The target was the molybdate-binding protein ModA from Haemophilus influenzae.

Target sequence: KVTVFAAASMTDALQQVAKDYAKQNPKNEVVFSFASSSTLAKQVEEGAPADIFVSASNKWMKYLSEKDLTVKETEKVLVGNDLVLIAPAKSAVNSVDIAKGEWINALKDSYLSVGDPAHVPAGQYAEEALTKLNLWDKVKDRLARGKDVRGALALVERAEAPYGIVYSTDAKVSQQVKTVAVFPADSHKPVVYPVSIVKGHDNADSRDFLKYLESDAAKKVLVGYGFSAK

Starting minibinder sequence: SVEEEVEEFLREIDIELEVEPSFYLLIDPVEKSVYFYTEDGEEFRLEGEAYEIAVEVLRNSPKYELTFEEKTPFGARVYRIRRR

This is the structural model for those sequences.
């Protein structure tokens, strides 16, 4: 039996990975606790019986690692998440060259849908990425500033904006949008999901499931949910 | 319970402030909500009665410093929260 403390944002993807794992490894039961990475990290620190920790950020993995609560050589990035440019599913545009910026001219009298860069993390990543690409000055006065990333997604779903910027995992959930470009990974702070075995829980069962998590089969499932292979 | 919701919300703020010097907290008096996002996009939100209790604690506790930053187009007030 392996108890996995994992970021809530990975719930559907990791449950599918474990379902597939069970078909090949029926004797090693995998049980999840899904919550915020902050809550899970504090629970591990307080002695909760987690075998594997999957974080939605380097911050909470670093928190445990610095307290010697991880098996450090097992710490690695399992997957990442991309920042993507989306369009309505029925848009005639299927792909754009983000860096050339010609898609910005195609906004015409409309707006680019983003989470508000003042306080929404995905919108802050969008500002960072567009700044790195020398495109921010061209769009900053043409934003539809959503209060969250879901609001930004909704405007594109309804075709009220011709383009939006969201996480790849958000785009993958919707049948009403399509990804027309992926922002270069080096244009913004990376969004990564590190994994490790918890200190004192390094055993055959935890190693077996960790090895499966790193397999091509597991990565294919995670990519199918919109995560990026690293 | 309402009390448990408020305690969990404030605990998440305290945990975040152990590793971040500050972050953005939104208070929307029209929708009666208080919320924030982690850097990976997870939302923590209280509404209604829990919102009213939490905001009272956040504004009056000597533990927290709230600095007004701006008002969103939707009427929410953006604060930067830090530990005093």
């Amino acid at each position: 039996k392996v108890t996995v403390f994992a970021a809530a944002s990975m719930t559907d993807a990791l449950q599918q990975v474990a379902k597939d794992y069970a078909k090949q490894n029926p004797k090693n039961e995998v049980v999840f606790s899904f919550a915020s990475s902050s809550t899970l990290a504090k629970q591990v620190e307080e002695g909760a019986p987690a075998d594997i920790f999957v974080s939605a950020s380097n911050k909470w993995m670093k928190y445990l690692s610095e307290k010697d609560l991880t098996v450090k050589e097992t710490e690695k990035v399992l997957v990442g998440n991309d920042l993507v440019l989306i369009a309505p599913a029925k848009s005639a545009v299927n792909s754009v060259d983000i860096a050339k910026g010609e898609w910005i001219n195609a906004l015409k009298d409309s707006y680019l849908s983003v989470g508000d860069p003042a306080h929404v993390p995905a919108g802050q990543y969008a500002e960072e990425a567009l700044t790195k690409l020398n495109l921010w000055d061209k769009v900053k006065d043409r934003l539809a500033r959503g209060k969250d990333v879901r609001g930004a997604l909704a405007l594109v779903e309804r075709a009220e904006a011709p383009y939006g910027i969201v996480y790849s995992t958000d785009a993958k959930v919707s049948q009403q949008v399509k990804t027309v470009a992926v922002f270069p990974a080096d244009s913004h702070k990376p969004v990564v999901y590190p994994v490790s075995i918890v200190k004192g829980h390094d055993n055959a069962d935890s190693r077996d499931f960790l090895k499966y998590l790193e397999s091509d089969a597991a990565k294919k499932v995670l990519v199918g949910y919109g995560f990026s292979a690293k | 319970s309402v009390e448990e919701e408020v305690e969990e919300f404030l605990r998440e703020i305290d945990i975040e402030l152990e590793v971040e010097p500050s972050f953005y907290l939104l208070i929307d008096p029209v929708e009666k909500s208080v919320y924030f996002y982690t850097e990976d996009g997870e939302e923590f939100r209280l509404e209604g009665e829990a919102y009213e209790i939490a905001v009272e604690v956040l504004r009056n506790s000597p533990k927290y410093e709230l600095t007004f930053e701006e008002k969103t187009p939707f009427g929410a007030r953006v604060y930067r929260i830090r530990r005093r």

However plausible they appear, all structures and binding effects described here were computed, not measured.

## Variant 1: position 18

Binder Glu18, in helix 1, was changed to Tyr. The glutamate had formed a salt bridge with target Lys42 and a hydrogen bond with target Tyr63. Predicted binding was far weaker, and the starting design was retained. The complex could not be modelled reliably, though the loss of charge pairing was a possible cause.

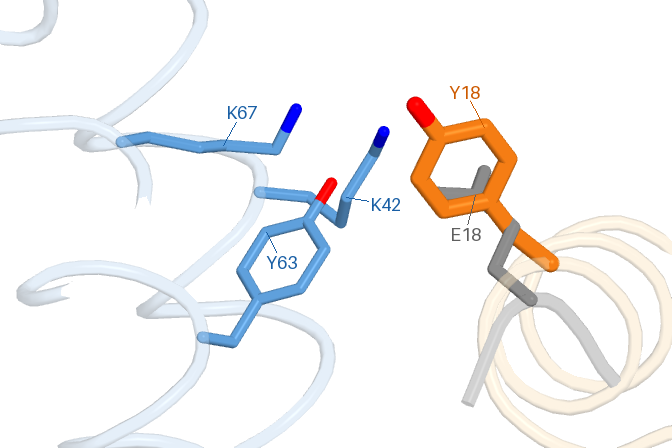
Binder Glu18 to Tyr, with the old side chain in gray, the new one in orange, and target Lys42, Tyr63 and Lys67 in blue. Each close-up shows one of several predicted models, with close polar atoms joined by dashes; a bond that most other predictions lack is treated as absent in the text.

## Variant 2: position 38

Thr38 to Phe replaced a residue in the binder's strand 2 that only grazed target Pro121. The calculation strongly favored the substitution, and it was carried forward. Phe38 lay against target Ser36, while nearby binder residues gained contacts: Glu39 with target Ser57, and Asp40 and Glu42 with target Ser9. The larger ring probably filled space at the interface and helped seat the adjoining loop.

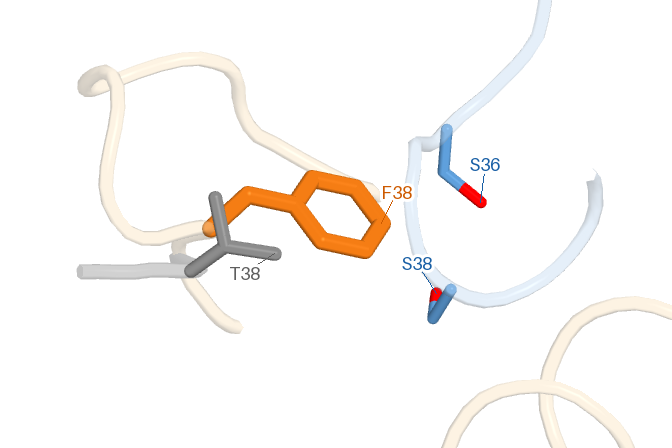
Binder Thr38 to Phe, with target Ser36 and Ser38.

## Variant 3: positions 26 and 74

Leu26 to Ile, in the binder's strand 1, was combined with Phe74 to Asp in a loop. Leu26 had touched target His119, and Phe74 had rested on target Arg145, Gly146 and Lys147. Computed binding went up, and both substitutions joined Phe38 in the best design so far. Ile26 kept the histidine contact, while Asp74 only brushed Lys147. An acid may suit this basic patch better than an aromatic ring, but this variant did not separate the two effects.

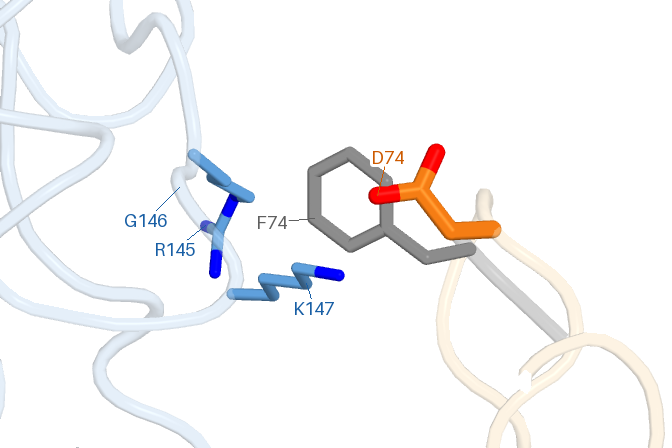
Binder Phe74 to Asp, with target Arg145, Gly146 and Lys147.

## Variant 4: positions 37 and 38

The binder's strand 2 received Tyr37 to Phe and Phe38 to Thr. Tyr37 had contacted target His119, Val120 and Pro121 and hydrogen-bonded to the backbone of target Lys147; Phe38 had met target Ser36. Predicted binding was much weaker, and neither substitution was kept. Phe37 preserved the ring contacts but lacked the bonding hydroxyl, and Thr38 gave up Ser36. Given variant 2, removing Phe38 could explain much of the decline.

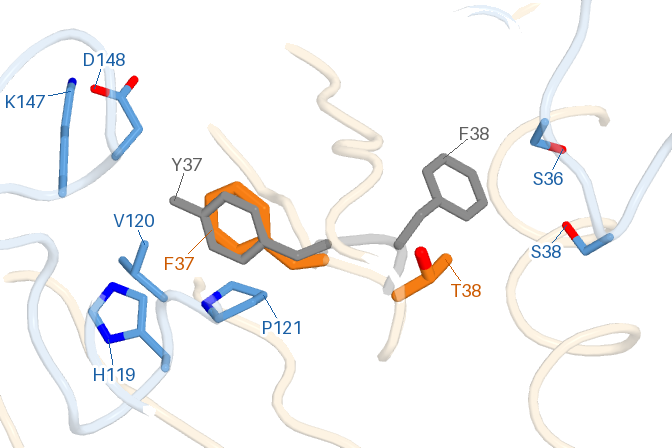
Binder Tyr37 to Phe and Phe38 to Thr, with target residues including Ser36, His119, Pro121 and Lys147.

## Variant 5: positions 24 and 26

Tyr24 to Phe and Ile26 to Leu altered the binder's strand 1, where Tyr24 had skimmed target Ala118 and Gln124 and Ile26 had touched target His119. The pair was predicted to be harmless but offered no advantage and was not adopted. Both new residues contacted His119, suggesting that this surface accepted similar hydrophobic side chains about equally.

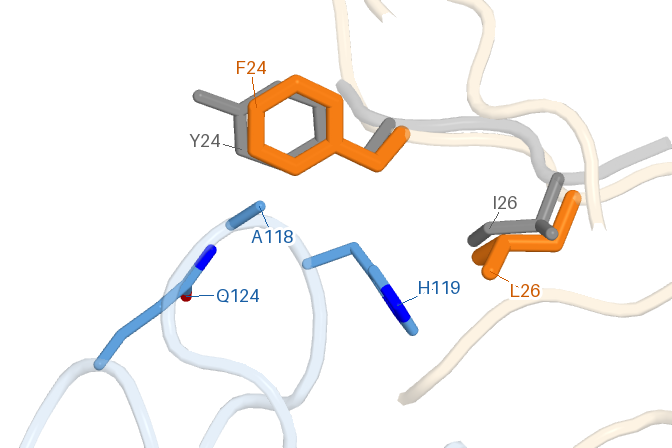
Binder Tyr24 to Phe and Ile26 to Leu, with target Ala118, His119 and Gln124.

## Variant 6: position 24

Binder Tyr24 to Phe was next made alone, removing the hydroxyl from a residue in marginal contact with target Ala118 and Gln124. Computed binding was essentially unchanged, so Tyr24 stayed. Phe24 reached target His119 while binder Ile26 lost it, which may have been an even exchange.

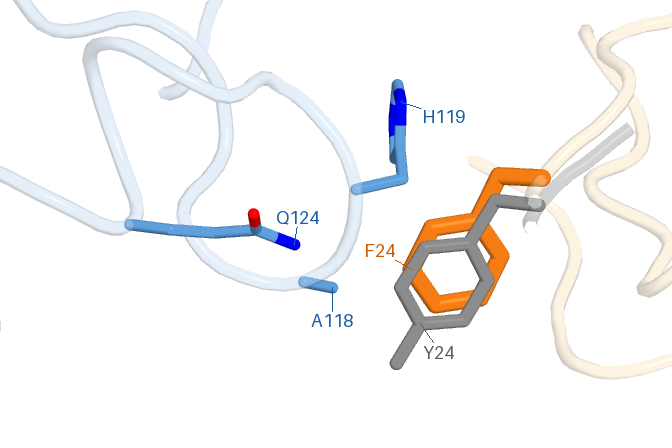
Binder Tyr24 to Phe, with target Ala118, His119 and Gln124.

## Variant 7: positions 15 and 38

Ile15 to Glu, in the binder's helix 1, accompanied Phe38 to Thr. Ile15 had nestled against target Ser38, Lys42 and Trp60, and Phe38 against target Ser36. The variant was strongly disfavored by the calculation and discarded. Glu15 hydrogen-bonded to target Ser38 but left Lys42 and Trp60, and binder Glu16 and Glu20 lost contacts with target Lys59. Poorer helix packing and the missing phenylalanine probably both contributed.

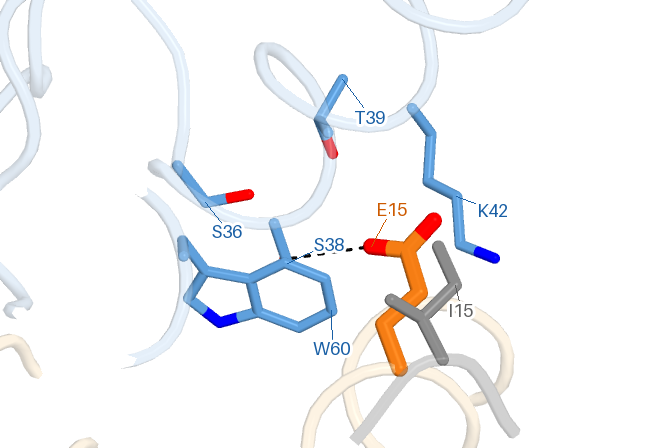
Binder Ile15 to Glu, with target Ser36, Ser38, Thr39, Lys42 and Trp60.

## Variant 8: positions 12 and 24

Binder Glu12 to Gln was paired with Tyr24 to Arg. From helix 1, Glu12 had hydrogen-bonded to target Ser36, Ser38 and Thr39, while Tyr24 had lightly touched target Ala118 and Gln124. The pair was predicted to diminish binding and was dropped. Gln12 kept the same partners, and Arg24 bonded to the Ala118 backbone, but binder Ile15 lost target Trp60. A neutral amide may accept hydrogen bonds less strongly than a carboxylate, although either substitution could have been responsible.

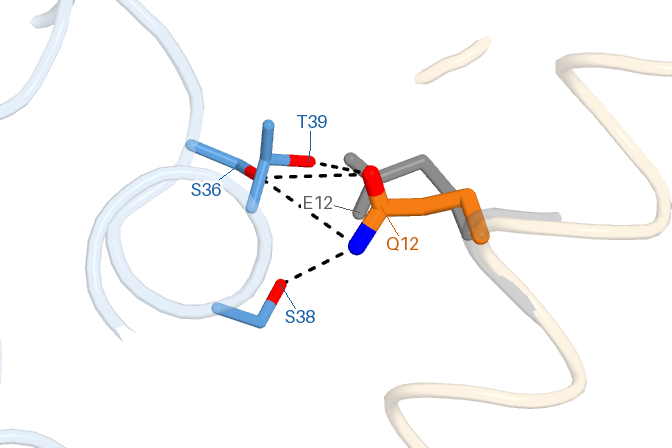
Binder Glu12 to Gln, with target Ser36, Ser38 and Thr39.

## Variant 9: position 78

Val78 to Trp enlarged a residue in the binder's strand 5 that adjoined target His119. Predicted binding stayed about the same, and valine was retained. Trp78 contacted both Ala118 and His119 on the target, but binder Ile26 lost its His119 contact. The added bulk apparently redistributed packing without improving it.

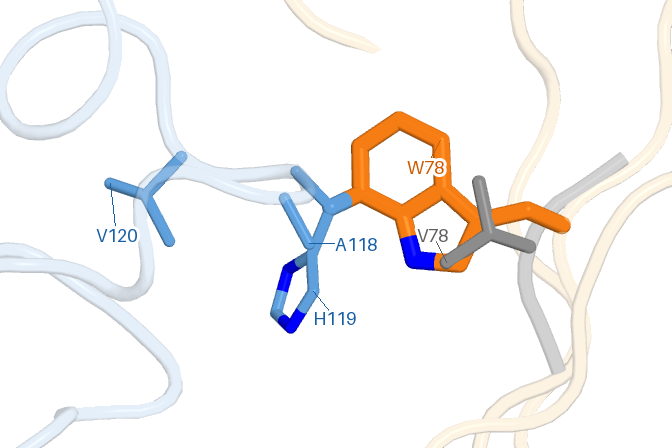
Binder Val78 to Trp, with target Ala118, His119 and Val120.

## Variant 10: position 45

Binder Arg45, in strand 3, had made only slight contact with target Asp148 and was changed to Asn. Computed binding went down sharply, so arginine stayed. Asn45 had no consistent partner on the target. Lost electrostatic attraction to Asp148 may have mattered, but the contacts did not explain the size of the effect.

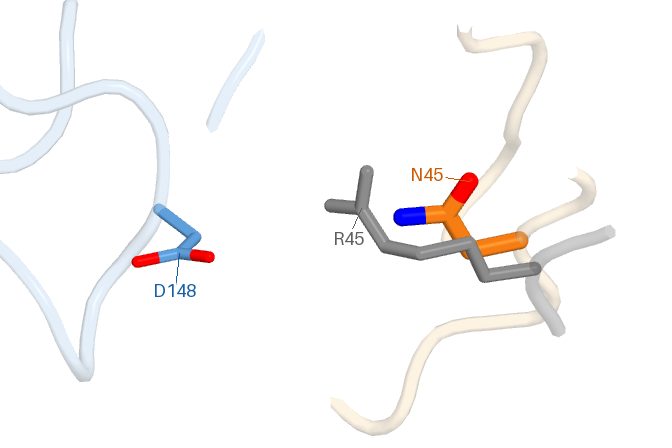
Binder Arg45 to Asn, with target Asp148.

## Variant 11: position 42

Glu42 to Tyr replaced a residue in the binder's strand 3 that lay against target Ser9. The calculation showed no clear preference, and the substitution was not kept. Tyr42 touched target Ala8 as well as Ser9, while binder Glu39 lost contacts with target Ser57 and Lys59. These gains and losses may have cancelled.

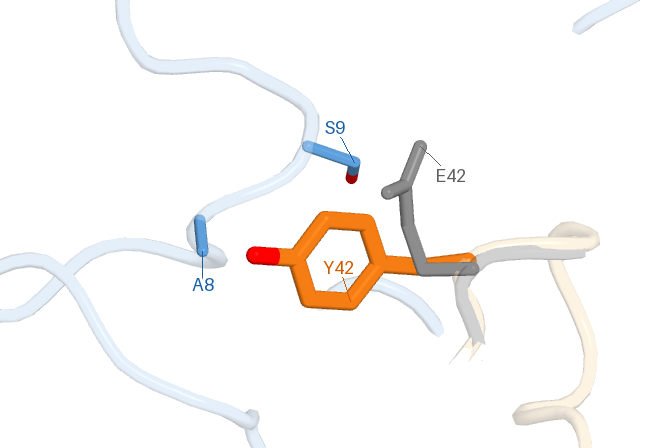
Binder Glu42 to Tyr, with target Ala8 and Ser9.

## Variant 12: positions 15 and 26

Binder Ile15 to Glu was combined with Ile26 to Leu. Ile15 had contacted target Ser38, Lys42 and Trp60, and Ile26 had contacted target His119. Predicted binding was weaker, and both isoleucines remained. Glu15 hydrogen-bonded to target Ser38 and the Thr39 backbone but lost Trp60, whereas Leu26 still met His119. Because Leu26 was tolerated in variant 5, the likelier cause was placing a charge at a hydrophobic contact.

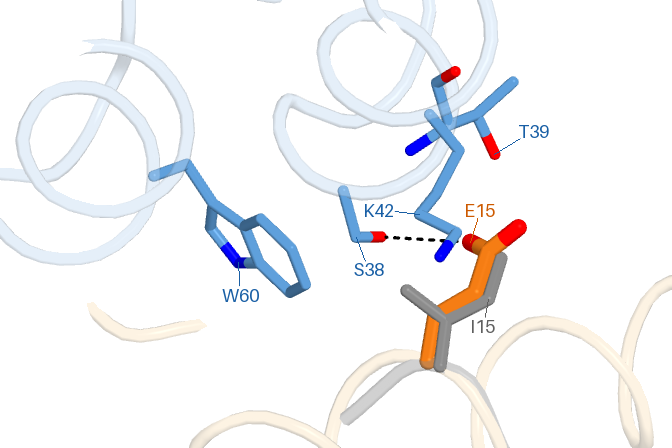
Binder Ile15 to Glu, with target Ser38, Thr39, Lys42 and Trp60.

## Variant 13: position 31

Glu31 to Trp changed a binder loop residue that had formed a salt bridge with target Lys147. The substitution was predicted to be harmful and was set aside. Trp31 leaned against the same lysine, but this packing apparently could not replace the attraction between opposite charges.

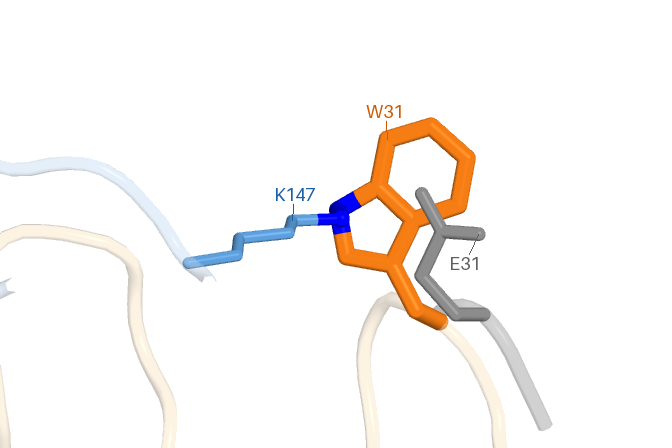
Binder Glu31 to Trp, with target Lys147.

## Variant 14: position 24

Binder Tyr24, at the fringe of target Ala118 and Gln124, was changed to Asp. This was predicted to boost binding slightly, and Asp24 entered the best design so far. It made only faint contact with the same residues. Binder Glu70 no longer sat close to target Asp116, possibly easing repulsion, but that also happened in variants that did not improve, so the cause remained unclear.

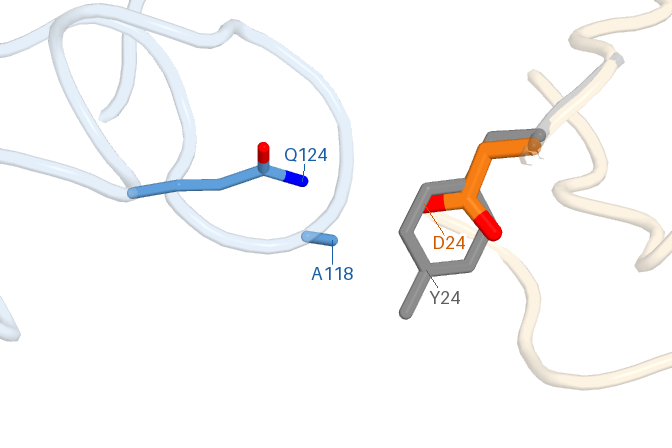
Binder Tyr24 to Asp, with target Ala118 and Gln124.

## Variant 15: positions 39 and 78

Binder Glu39 to Ile was made together with Val78 to His. The loop residue Glu39 had formed a hydrogen bond with target Ser57 and a salt bridge with target Lys59; Val78 had touched target His119. Computed binding fell steeply, and the pair was rejected. No dependable binding geometry emerged. Isoleucine could not supply the glutamate's polar interactions, a plausible cause, although His78 may also have contributed.

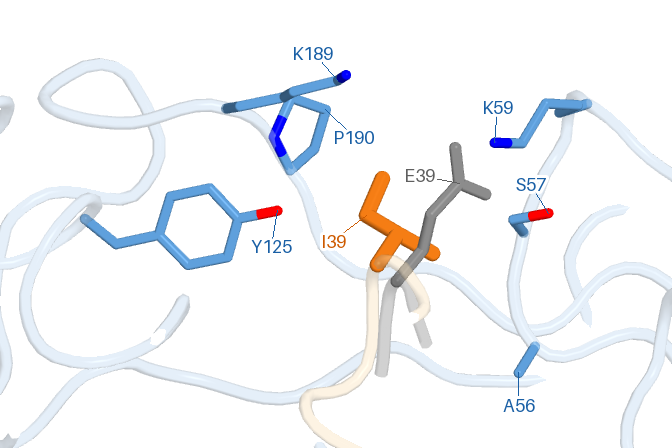
Binder Glu39 to Ile, with target residues including Ala56, Ser57, Lys59 and Lys189.

## Variant 16: positions 19 and 40

Val19 to Asp, in the binder's helix 1, was paired with Asp40 to Val in a loop. Val19 had sat against target Lys59, Trp60 and Tyr63. Asp40 had hydrogen-bonded to target Ser9 and touched target Ala56 and Tyr193. The calculation heavily disfavored this variant, which was not kept, and left the binder's placement uncertain. Charging a hydrophobic contact, removing a hydrogen-bond acceptor, or both could have been responsible.

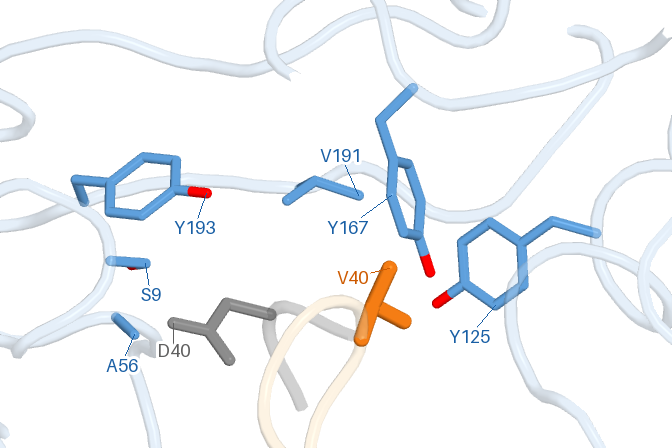
Binder Asp40 to Val, with target residues including Ser9, Ala56 and Tyr193.

## Variant 17: position 26

Binder Ile26 to Leu was made alone, at the strand 1 contact with target His119. Predicted binding hardly moved, and Ile26 was retained. Leucine made the same contact, so the two isomers appeared interchangeable. This pointed to Phe74 to Asp as the likely source of the gain in variant 3.

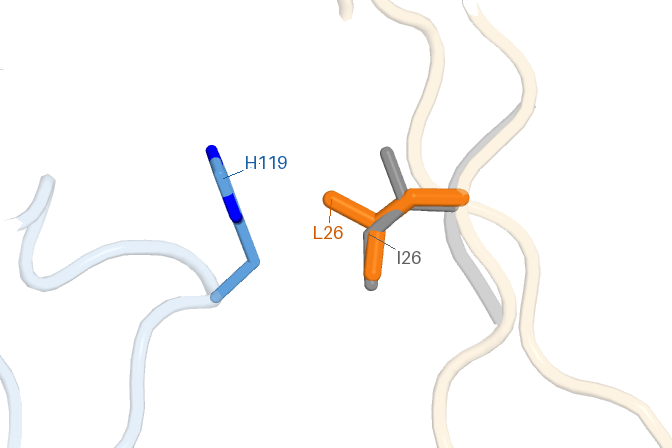
Binder Ile26 to Leu, with target His119.

## Variant 18: position 72

Thr72 to Tyr extended a residue in the binder's strand 4 that had scarcely reached target Asp116 and His119. Computed binding went down, and threonine stayed. Tyr72 hydrogen-bonded to both residues and touched target Lys147, but binder Glu20 and Glu39 lost contacts with target Lys59. Accommodating the ring may have shifted the binder at the expense of interactions elsewhere.

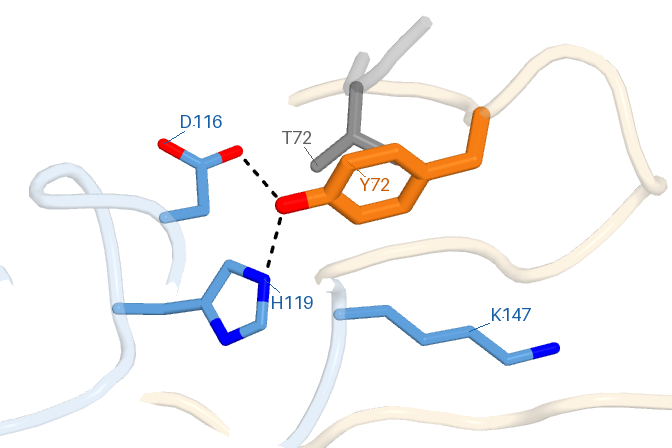
Binder Thr72 to Tyr, with target Asp116, His119 and Lys147.

## Final design and target preferences

The best design overall was variant 14, carrying Tyr24 to Asp, Leu26 to Ile, Thr38 to Phe and Phe74 to Asp. Its predicted binding was far stronger than that of the starting design, and its interface was modelled with moderate confidence.

Final minibinder sequence: SVEEEVEEFLREIDIELEVEPSFDLIIDPVEKSVYFYFEDGEEFRLEGEAYEIAVEVLRNSPKYELTFEEKTPDGARVYRIRRR

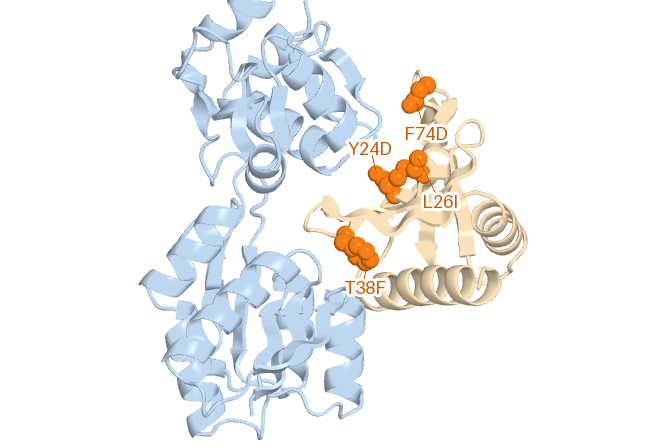
The final complex, with the target in pale blue, the binder in pale orange, and side chains differing from the start as orange spheres.

The predictions most clearly favored Phe at binder position 38, against target Ser36. They also supported hydrophobic Ile15 beside target Trp60, acidic residues at binder positions 31 and 74 near target Lys147, and binder Arg45 near target Asp148. Asp was slightly preferred at binder position 24.

Other modelled contacts were altered only in pairs, so the case for keeping each was less direct. These were binder Glu12 at the target's Ser36, Ser38 and Thr39; nonpolar Val19 at target Trp60 and Tyr63; aromatic Tyr37 over target His119 to Pro121; and the acidic binder loop, with Glu39 at target Ser57 and Lys59 and Asp40 at target Ser9.

Around target His119, the predictions accepted Ile or Leu at binder position 26 and Val or Trp at 78. They disfavored placing a charge against target Trp60, replacing the binder's salt-bridging Glu18 or Glu31 with aromatics, and enlarging binder Thr72 to Tyr, which added local contacts while established ones were lost.